# Fitting a minibinder to UPF0734 protein DDB_G0273871/DDB_G0273177

Target sequence: MDSCDYKSYAQALDLVNDKELIEEYKKYHKNVWKEVNEALCSIGIKKMKIFLLGTHLFMYYEARADFDPKIDFQKYTELTPKANEWDNLMRKFQQKISDIPENQLGEWWSPMDLVYDLDWFKQQQ

Starting binder, 82 residues: SLAEILQLTALITQAQGLIVENKAELAKAIAKLEKYKNDKSDDGKAKRRRWRQLKKNAEAMIQQQQDRVARQTVRLQAVIAQ

Predicted complex (target, then binder):
């Protein structure tokens, strides 16, 4: 069953606090390059949503149970020249989360701890 | 295989091009920081904060792309040796 094969992931990142750069970031994500979308699917991502509040990005995604964000996102950026180009372009807009010590952050996107899942209750039923 | 060699060559060439682009972005950020170095206004302070961040971003991407070139070169050598 597909739900048994997936896990939920969340990661955080900030945007550079510049109104024009924020709008340009949003514009790029309205029409993500085909090669980028295909590469994300090929590494096992089934669903991905990126939310923005102020300068704070929250990325939620569902991927195969053995997905490793550090390994698999690097693999994604090395699949095609366009995926690397997209990843490089995003650095124009992004910055690490400013209120967490840098040695506790990921390379760019930082994984978030899962602290509650309603399914923990449902699985006990 | 020849297909793998061509693919890896394209990835390496593109990563090398991105190093050049990021070095240009780094130079731009350094020039902007010089431009605003003595501007004591709130706007000048904000501009320096922005360009310090963009300088950090460019430096990080230069390193990341150099690491990609190194990894992909090792992989290419292994494929050629097959």
């Amino acid at each position: 069953m597909d739900s048994c094969d997936y896990k939920s992931y969340a990661q955080a990142l900030d945007l550079v606090n510049d109104k024009e750069l924020i709008e340009e970031y949003k514009k790029y994500h309205k029409n993500v390059w085909k090669e980028v979308n295909e590469a994300l699917c090929s590494i096992g991502i089934k669903k991905m949503k990126i939310f923005l509040l102020g300068t704070h990005l929250f990325m939620y995604y569902e991927a195969r149970a053995d997905f490793d964000p550090k390994i698999d996102f690097q693999k994604y950026t090395e699949l095609t020249p366009k995926a690397n180009e997209w990843d490089n372009l995003m650095r124009k807009f992004q910055q690490k989360i400013s209120d967490i010590p840098e040695n506790q952050l990921g390379e760019w996107w930082s994984p978030m701890d899962l602290v509650y899942d309603l399914d923990w209750f449902k699985q006990q039923q | 295989s020849l297909a793998e060699i061509l693919q890896l060559t394209a990835l390496i060439t593109q990563a090398q091009g991105l190093i050049v682009e990021n070095k240009a972005e780094l130079a731009k950020a350094i020039a902007k920081l010089e431009k605003y170095k003595n501007d004591k206004s709130d706007d000048g302070k904000a501009k320096r904060r922005r360009w310090r961040q963009l300088k950090k971003n460019a430096e990080a991407m230069i390193q990341q792309q150099q690491d990609r070139v190194a990894r992909q070169t090792v992989r290419l050598q292994a494929v050629i040796a097959q």

The site on this UPF0734 protein is a largely helical stretch from Gln74 to Lys92, with Leu21 and loop residues including Val16, Asp18, Gln94, Gln95 and Trp108. The binder meets it with two helices. All structures and effects described here are unverified predictions from a structural model.

Each candidate makes replacements in the template, the best design so far, and is compared with it.

## Around target Asn88

Q: Binder Leu18 rests against target Asn84 and Asn88. Is the predicted effect of L18T on affinity positive, negative, or null?

A: Strongly negative. No reliable bound arrangement emerges. Threonine is shorter and less suited to a helix, so it probably cannot reproduce leucine's packing.

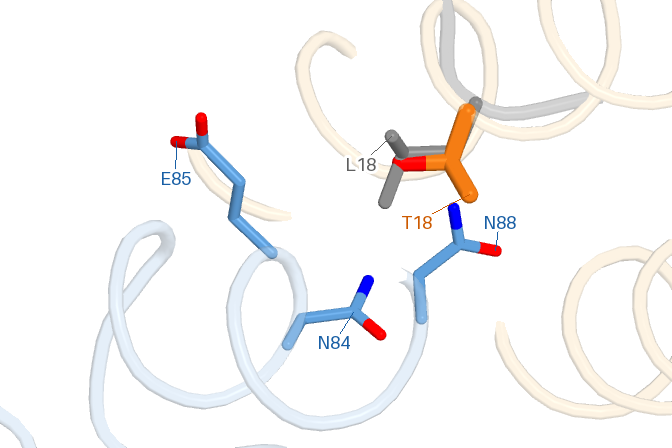
L18T is overlaid on the template's pose, with the old side chain gray, the new one orange, and target Asn84, Glu85 and Asn88 blue. Only one of the repeated predictions is pictured each time, with dashes for its possible hydrogen bonds; the text follows the consensus of the predictions, so the two can differ.

Q: Binder Asn22 hydrogen-bonds to target Asn88. What binding outcome is expected for N22S?

A: Likely much impaired relative to the template. The binder cannot be placed with confidence, perhaps because serine is too short to keep that bond.

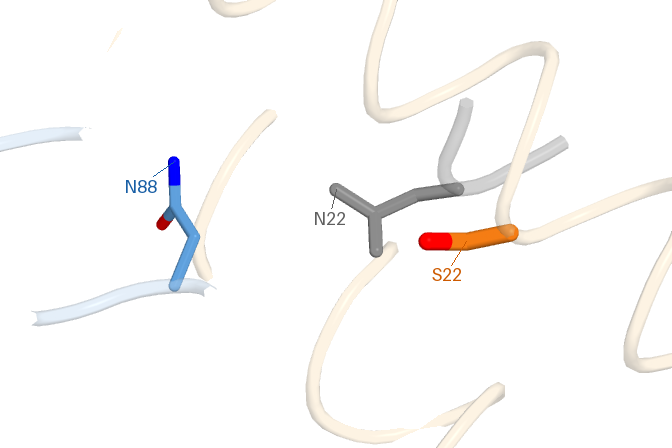
N22S is shown beside target Asn88.

## Along the target from Thr77 to Arg91

Q: Binder Met61 lies against target Asn88 and Arg91. Binder Arg68 forms a salt bridge with target Glu78 and hydrogen bonds with Thr77 and Asn84. What do M61L and R68Q together mean for target engagement?

A: Probably stronger engagement, as modelled, and this becomes the template. Leu61 keeps methionine's partners. Gln68 only rests against target Glu78, whose salt bridge passes to binder Arg75, while binder Gln64 loses target Glu107. Leucine may offer similar packing with less flexibility, but neither replacement can be credited alone.

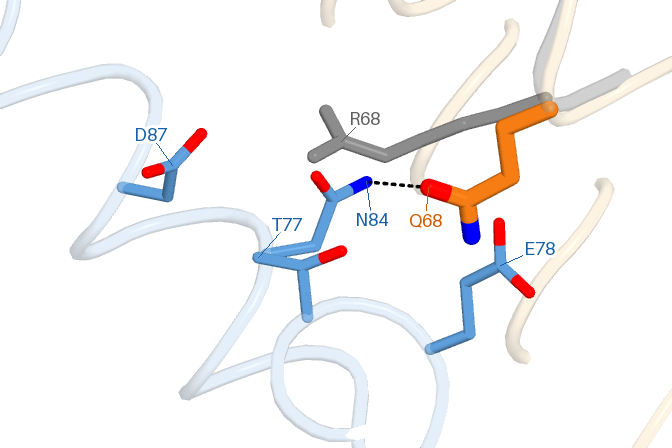
R68Q is shown with target Thr77, Glu78, Asn84 and Asp87.

Q: Binder Gln72 only grazes target Glu78. Is the Q72R candidate predicted to bind more strongly than the template?

A: No, far weaker, with no dependable pose. Arginine near glutamate looks attractive, but binder Arg75 already pairs with that residue, and a second positive charge may crowd or repel it.

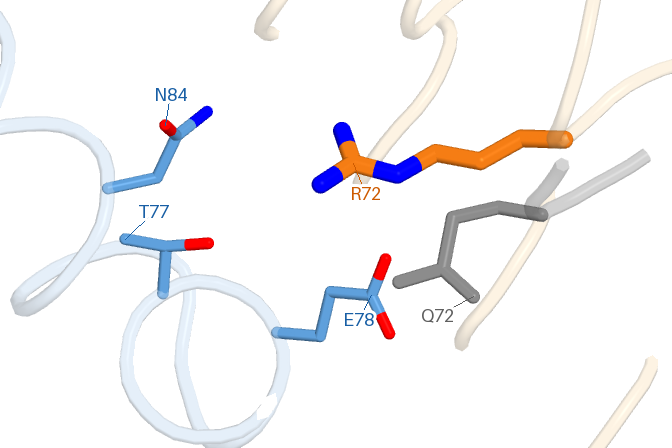
Q72R appears with target Thr77, Glu78 and Asn84.

Q: Binder Leu61 sits against target Asn88 and Arg91, and binder Gln72 brushes target Glu78. Should L61Q with Q72N bind worse than the template?

A: Yes, worse in the prediction. Gln61 only skims target Asp87, Asn88 and Arg91, and Asn72 has no lasting partner. Binder Gln14 loses its bond to target Pro81, and binder Gln53 its contact with target Gln95. Looser packing may be responsible, though either replacement could contribute.

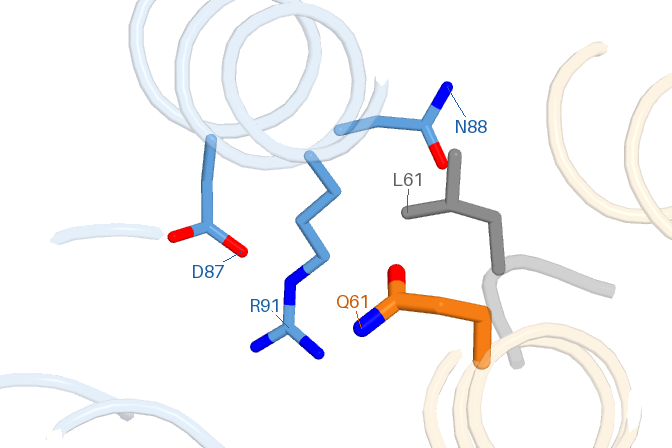
L61Q is shown with target Asp87, Asn88 and Arg91.

Q: Binder Leu11 nestles against target Glu78, Thr80 and Pro81, while binder Asn22 bonds to target Asn88. Is the computed effect of L11A with N22Q on affinity positive, negative, or null?

A: Strongly negative, and no convincing complex forms. Alanine may leave a gap and glutamine may overshoot its partner, but their effects cannot be separated.

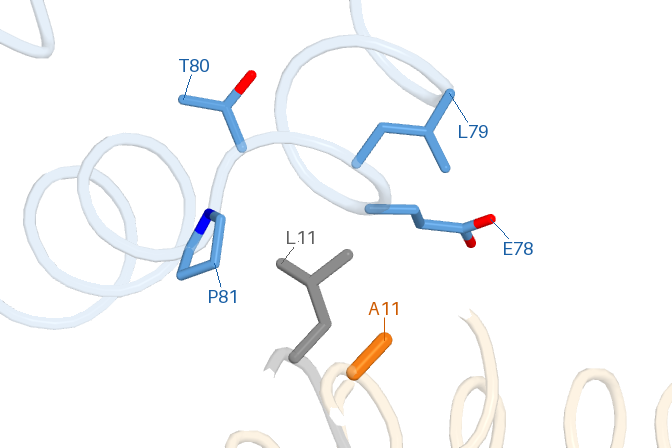
L11A appears with target Glu78, Leu79, Thr80 and Pro81.

Q: Binder Gln7 hydrogen-bonds to the backbone of target Leu79. What binding outcome is expected for Q7H?

A: Likely much improved, and this becomes the template. His7 bonds to the backbone of target Glu78 and leans on Leu79. Binder Gln65, Gln68 and Gln72 gain hydrogen bonds to target Asn88, the Thr77 backbone and Glu78, respectively, although Gln68 stops packing against Glu78. The ring's combination of bonding and packing may seat both helices better.

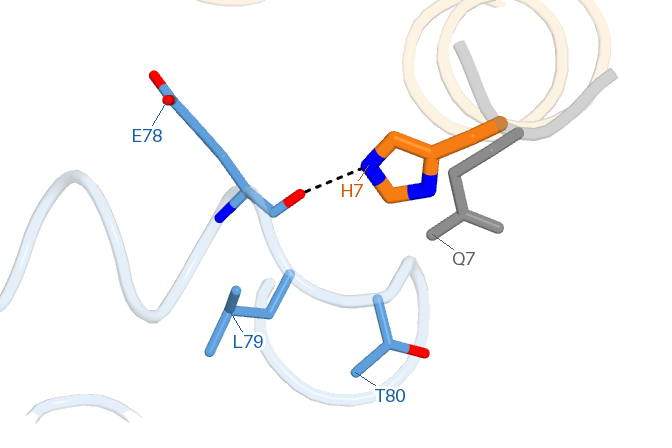
Q7H is shown with target Glu78, Leu79 and Thr80.

## The middle of binder helix 2

Q: Binder Gln53 lies against target Gln95. What is the predicted consequence of Q53L for engagement?

A: Probably weaker engagement. Leu53 adds contact with target Val16, but binder Asn57, Gln64 and Gln65 lose hydrogen bonds to the target's Arg91 backbone, Trp108 and Asn88, respectively. The extra nonpolar contact apparently does not repay those losses.

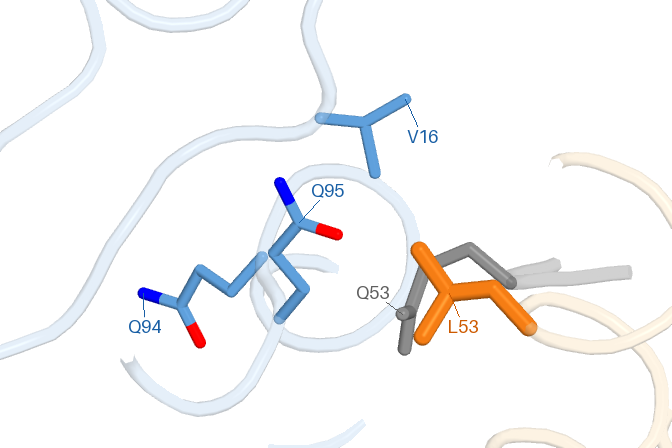
Q53L appears with target Val16, Gln94 and Gln95.

Q: Binder Leu61 still rests on target Asn88 and Arg91. Is L61Q alone predicted to give a stronger binder than the template?

A: No, a far weaker one. Gln61 keeps both partners and even hydrogen-bonds to Asn88, but binder Gln65 loses its own bond there, and binder Gln68 loses its bond to target Thr77. Both Gln61 candidates fare poorly, suggesting that a nonpolar side chain better supports the surrounding bonds.

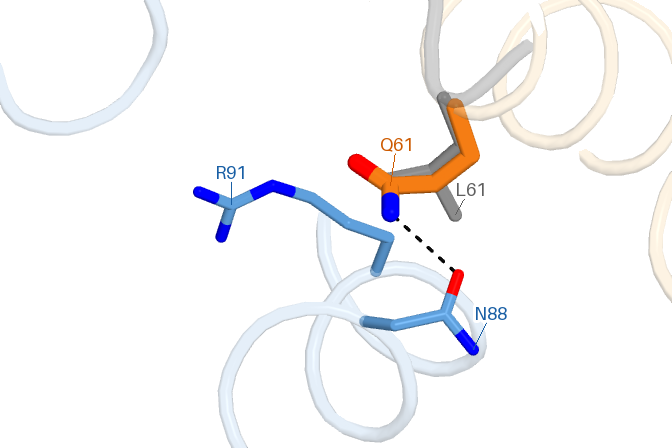
L61Q is shown with target Asn88 and Arg91.

Q: Binder Asn57 bonds to the target backbone at Arg91 and Gln94 and touches Trp108. Binder Gln65 bonds to target Asn84 and Asn88. Should N57H with Q65S bind worse than the template?

A: Yes, far worse in the prediction, with no trustworthy pose. Histidine may fit the backbone poorly and serine may fall short of its partners; either could be responsible.

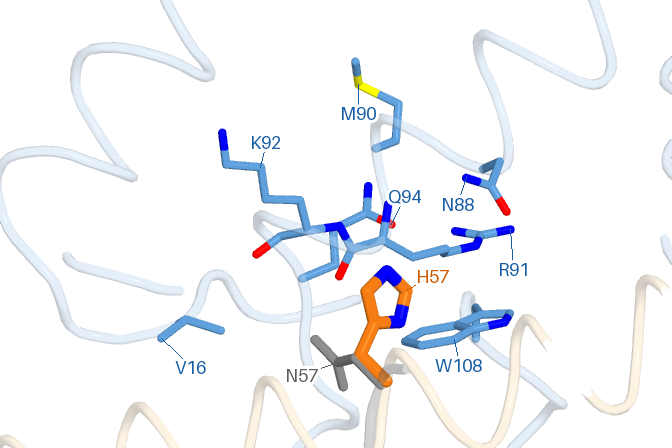
N57H is overlaid on the template's pose with target Val16, Asn88, Met90, Arg91, Lys92, Gln94 and Trp108.

Q: Binder Gln65 bridges target Asn84 and Asn88. Is the predicted effect of Q65Y on affinity positive, negative, or null?

A: Strongly negative. Tyr65 presses against Asn84 but makes neither hydrogen bond. Binder Glu21 and Gln68 take up bonds to those asparagines, while Gln68 loses its bond to target Thr77, and binder Gln64 its bonds to target Asp87 and Trp108. A bulky ring seems a poor substitute for the bridging amide.

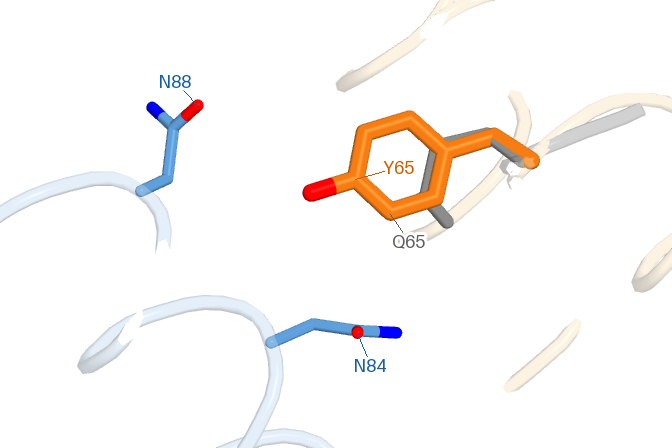
Q65Y appears with target Asn84 and Asn88, the template overlaid on the candidate's pose.

## Along binder helix 1

Q: Binder Leu11 contacts target Glu78, Thr80 and Pro81. What binding outcome is expected for L11F?

A: Likely comparable to the template, which keeps leucine. Phe11 also reaches target Thr77 and Asn84, and binder Leu18 gains target Glu85. However, binder His7 loses its contacts and binder Asn57 leaves target Trp108, so gains and losses may cancel.

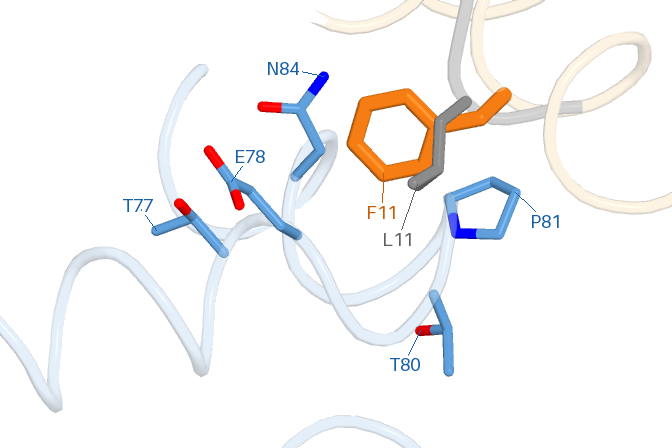
L11F is shown with target Thr77, Glu78, Thr80, Pro81 and Asn84.

Q: Binder Glu25 has no persistent contact with the target. What is the predicted consequence of E25D for engagement?

A: Probably stronger engagement, and this becomes the template. Asp25 forms a salt bridge with target Lys92, and binder Leu18 gains target Glu85, although binder Asn57 and Gln64 lose contacts with target Trp108. The shorter side chain presumably positions the same charge better.

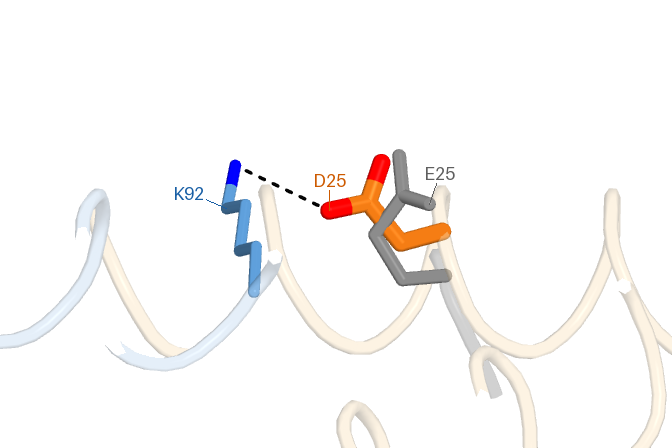
E25D appears beside target Lys92.

Q: Binder Leu18 now covers target Asn84, Glu85 and Asn88. Is the L18S candidate expected to bind more strongly than the template?

A: No, far weaker, and its placement is uncertain. As with threonine, a small polar side chain probably leaves this surface unfilled.

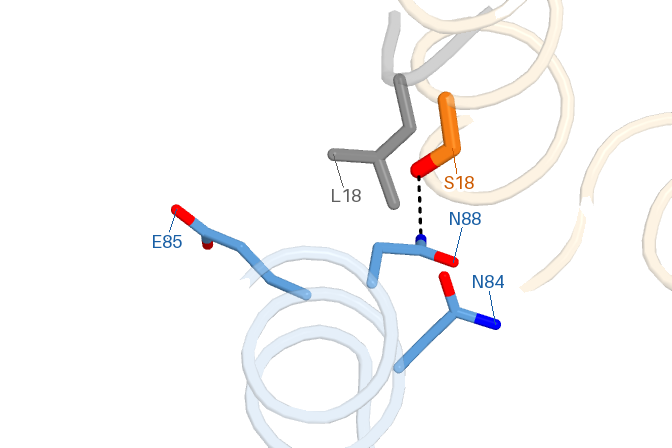
L18S is shown with target Asn84, Glu85 and Asn88.

Q: Binder Thr13 has no regular partner on the target. Should T13I bind worse than the template?

A: No, predicted binding is about the same, and threonine stays. Ile13 finds no partner either, which probably explains the indifference.

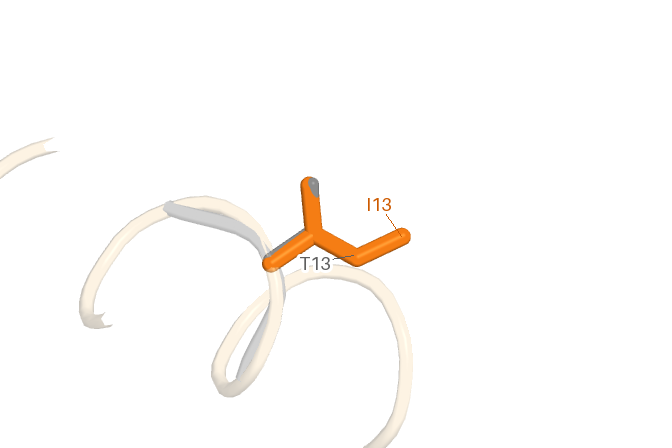
T13I is shown with no target residue near enough to draw.

## Binder helix 2 at target Asp18 and Thr77

Q: Binder Lys or Arg side chains can pair with acids, and binder Arg50 does so with target Asp18 and Glu20 while touching Leu21. Binder Gln68 only brushes target Thr77, Glu78 and Asn84. Is the predicted effect of R50K with Q68Y on affinity positive, negative, or null?

A: Positive, and both are kept. Lys50 retains the packing and the Asp18 salt bridge but loses Glu20. Tyr68 lies against all three of its target neighbours and bonds to the Thr77 backbone. That fuller contact is a plausible cause, but neither replacement is tested alone.

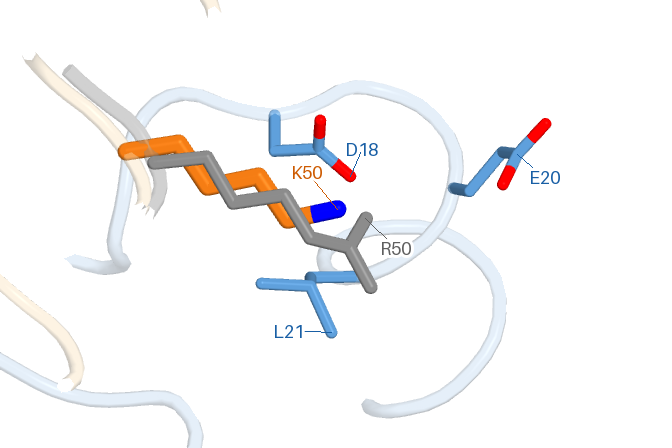
R50K appears with target Asp18, Glu20 and Leu21.

## The whole interface

The best design carries Q7H, E25D, R50K, M61L and R68Y, the last by way of glutamine. It has a confidently modelled interface and is predicted to bind far better than the start.

Its sequence: SLAEILHLTALITQAQGLIVENKADLAKAIAKLEKYKNDKSDDGKAKRRKWRQLKKNAEALIQQQQDYVARQTVRLQAVIAQ

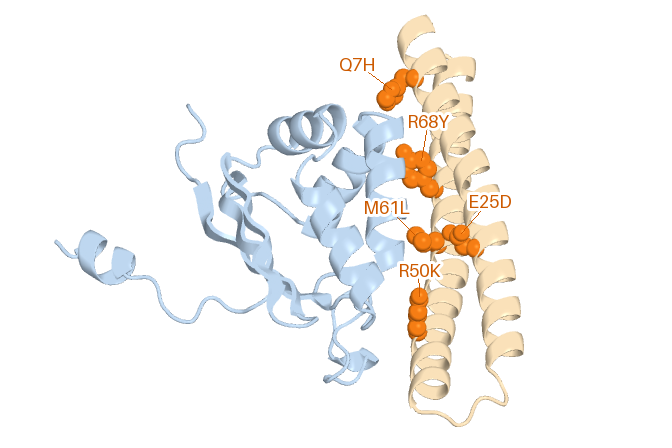
The final complex shows the target in pale blue and the binder in pale orange, with side chains that differ from the start as orange spheres.

On binder helix 1, the predictions favor histidine at 7, a large nonpolar residue at 11, leucine at 18, asparagine at 22 for target Asn88, and aspartate at 25 for target Lys92. On helix 2, they favor leucine at 61 among amides at 53, 57 and 65. Positive residues at 50 and 75 meet target Asp18 and Glu78, and tyrosine fits at 68, though the evidence for 50, 57 and 68 comes only from paired replacements, and 75 is never varied.

The predictions disfavor small polar residues at binder position 18, serine at 22, leucine at 53, glutamine at 61, tyrosine at 65 and arginine at 72. They favor close packing around target Asn84 and Asn88 that leaves the neighbouring hydrogen bonds intact.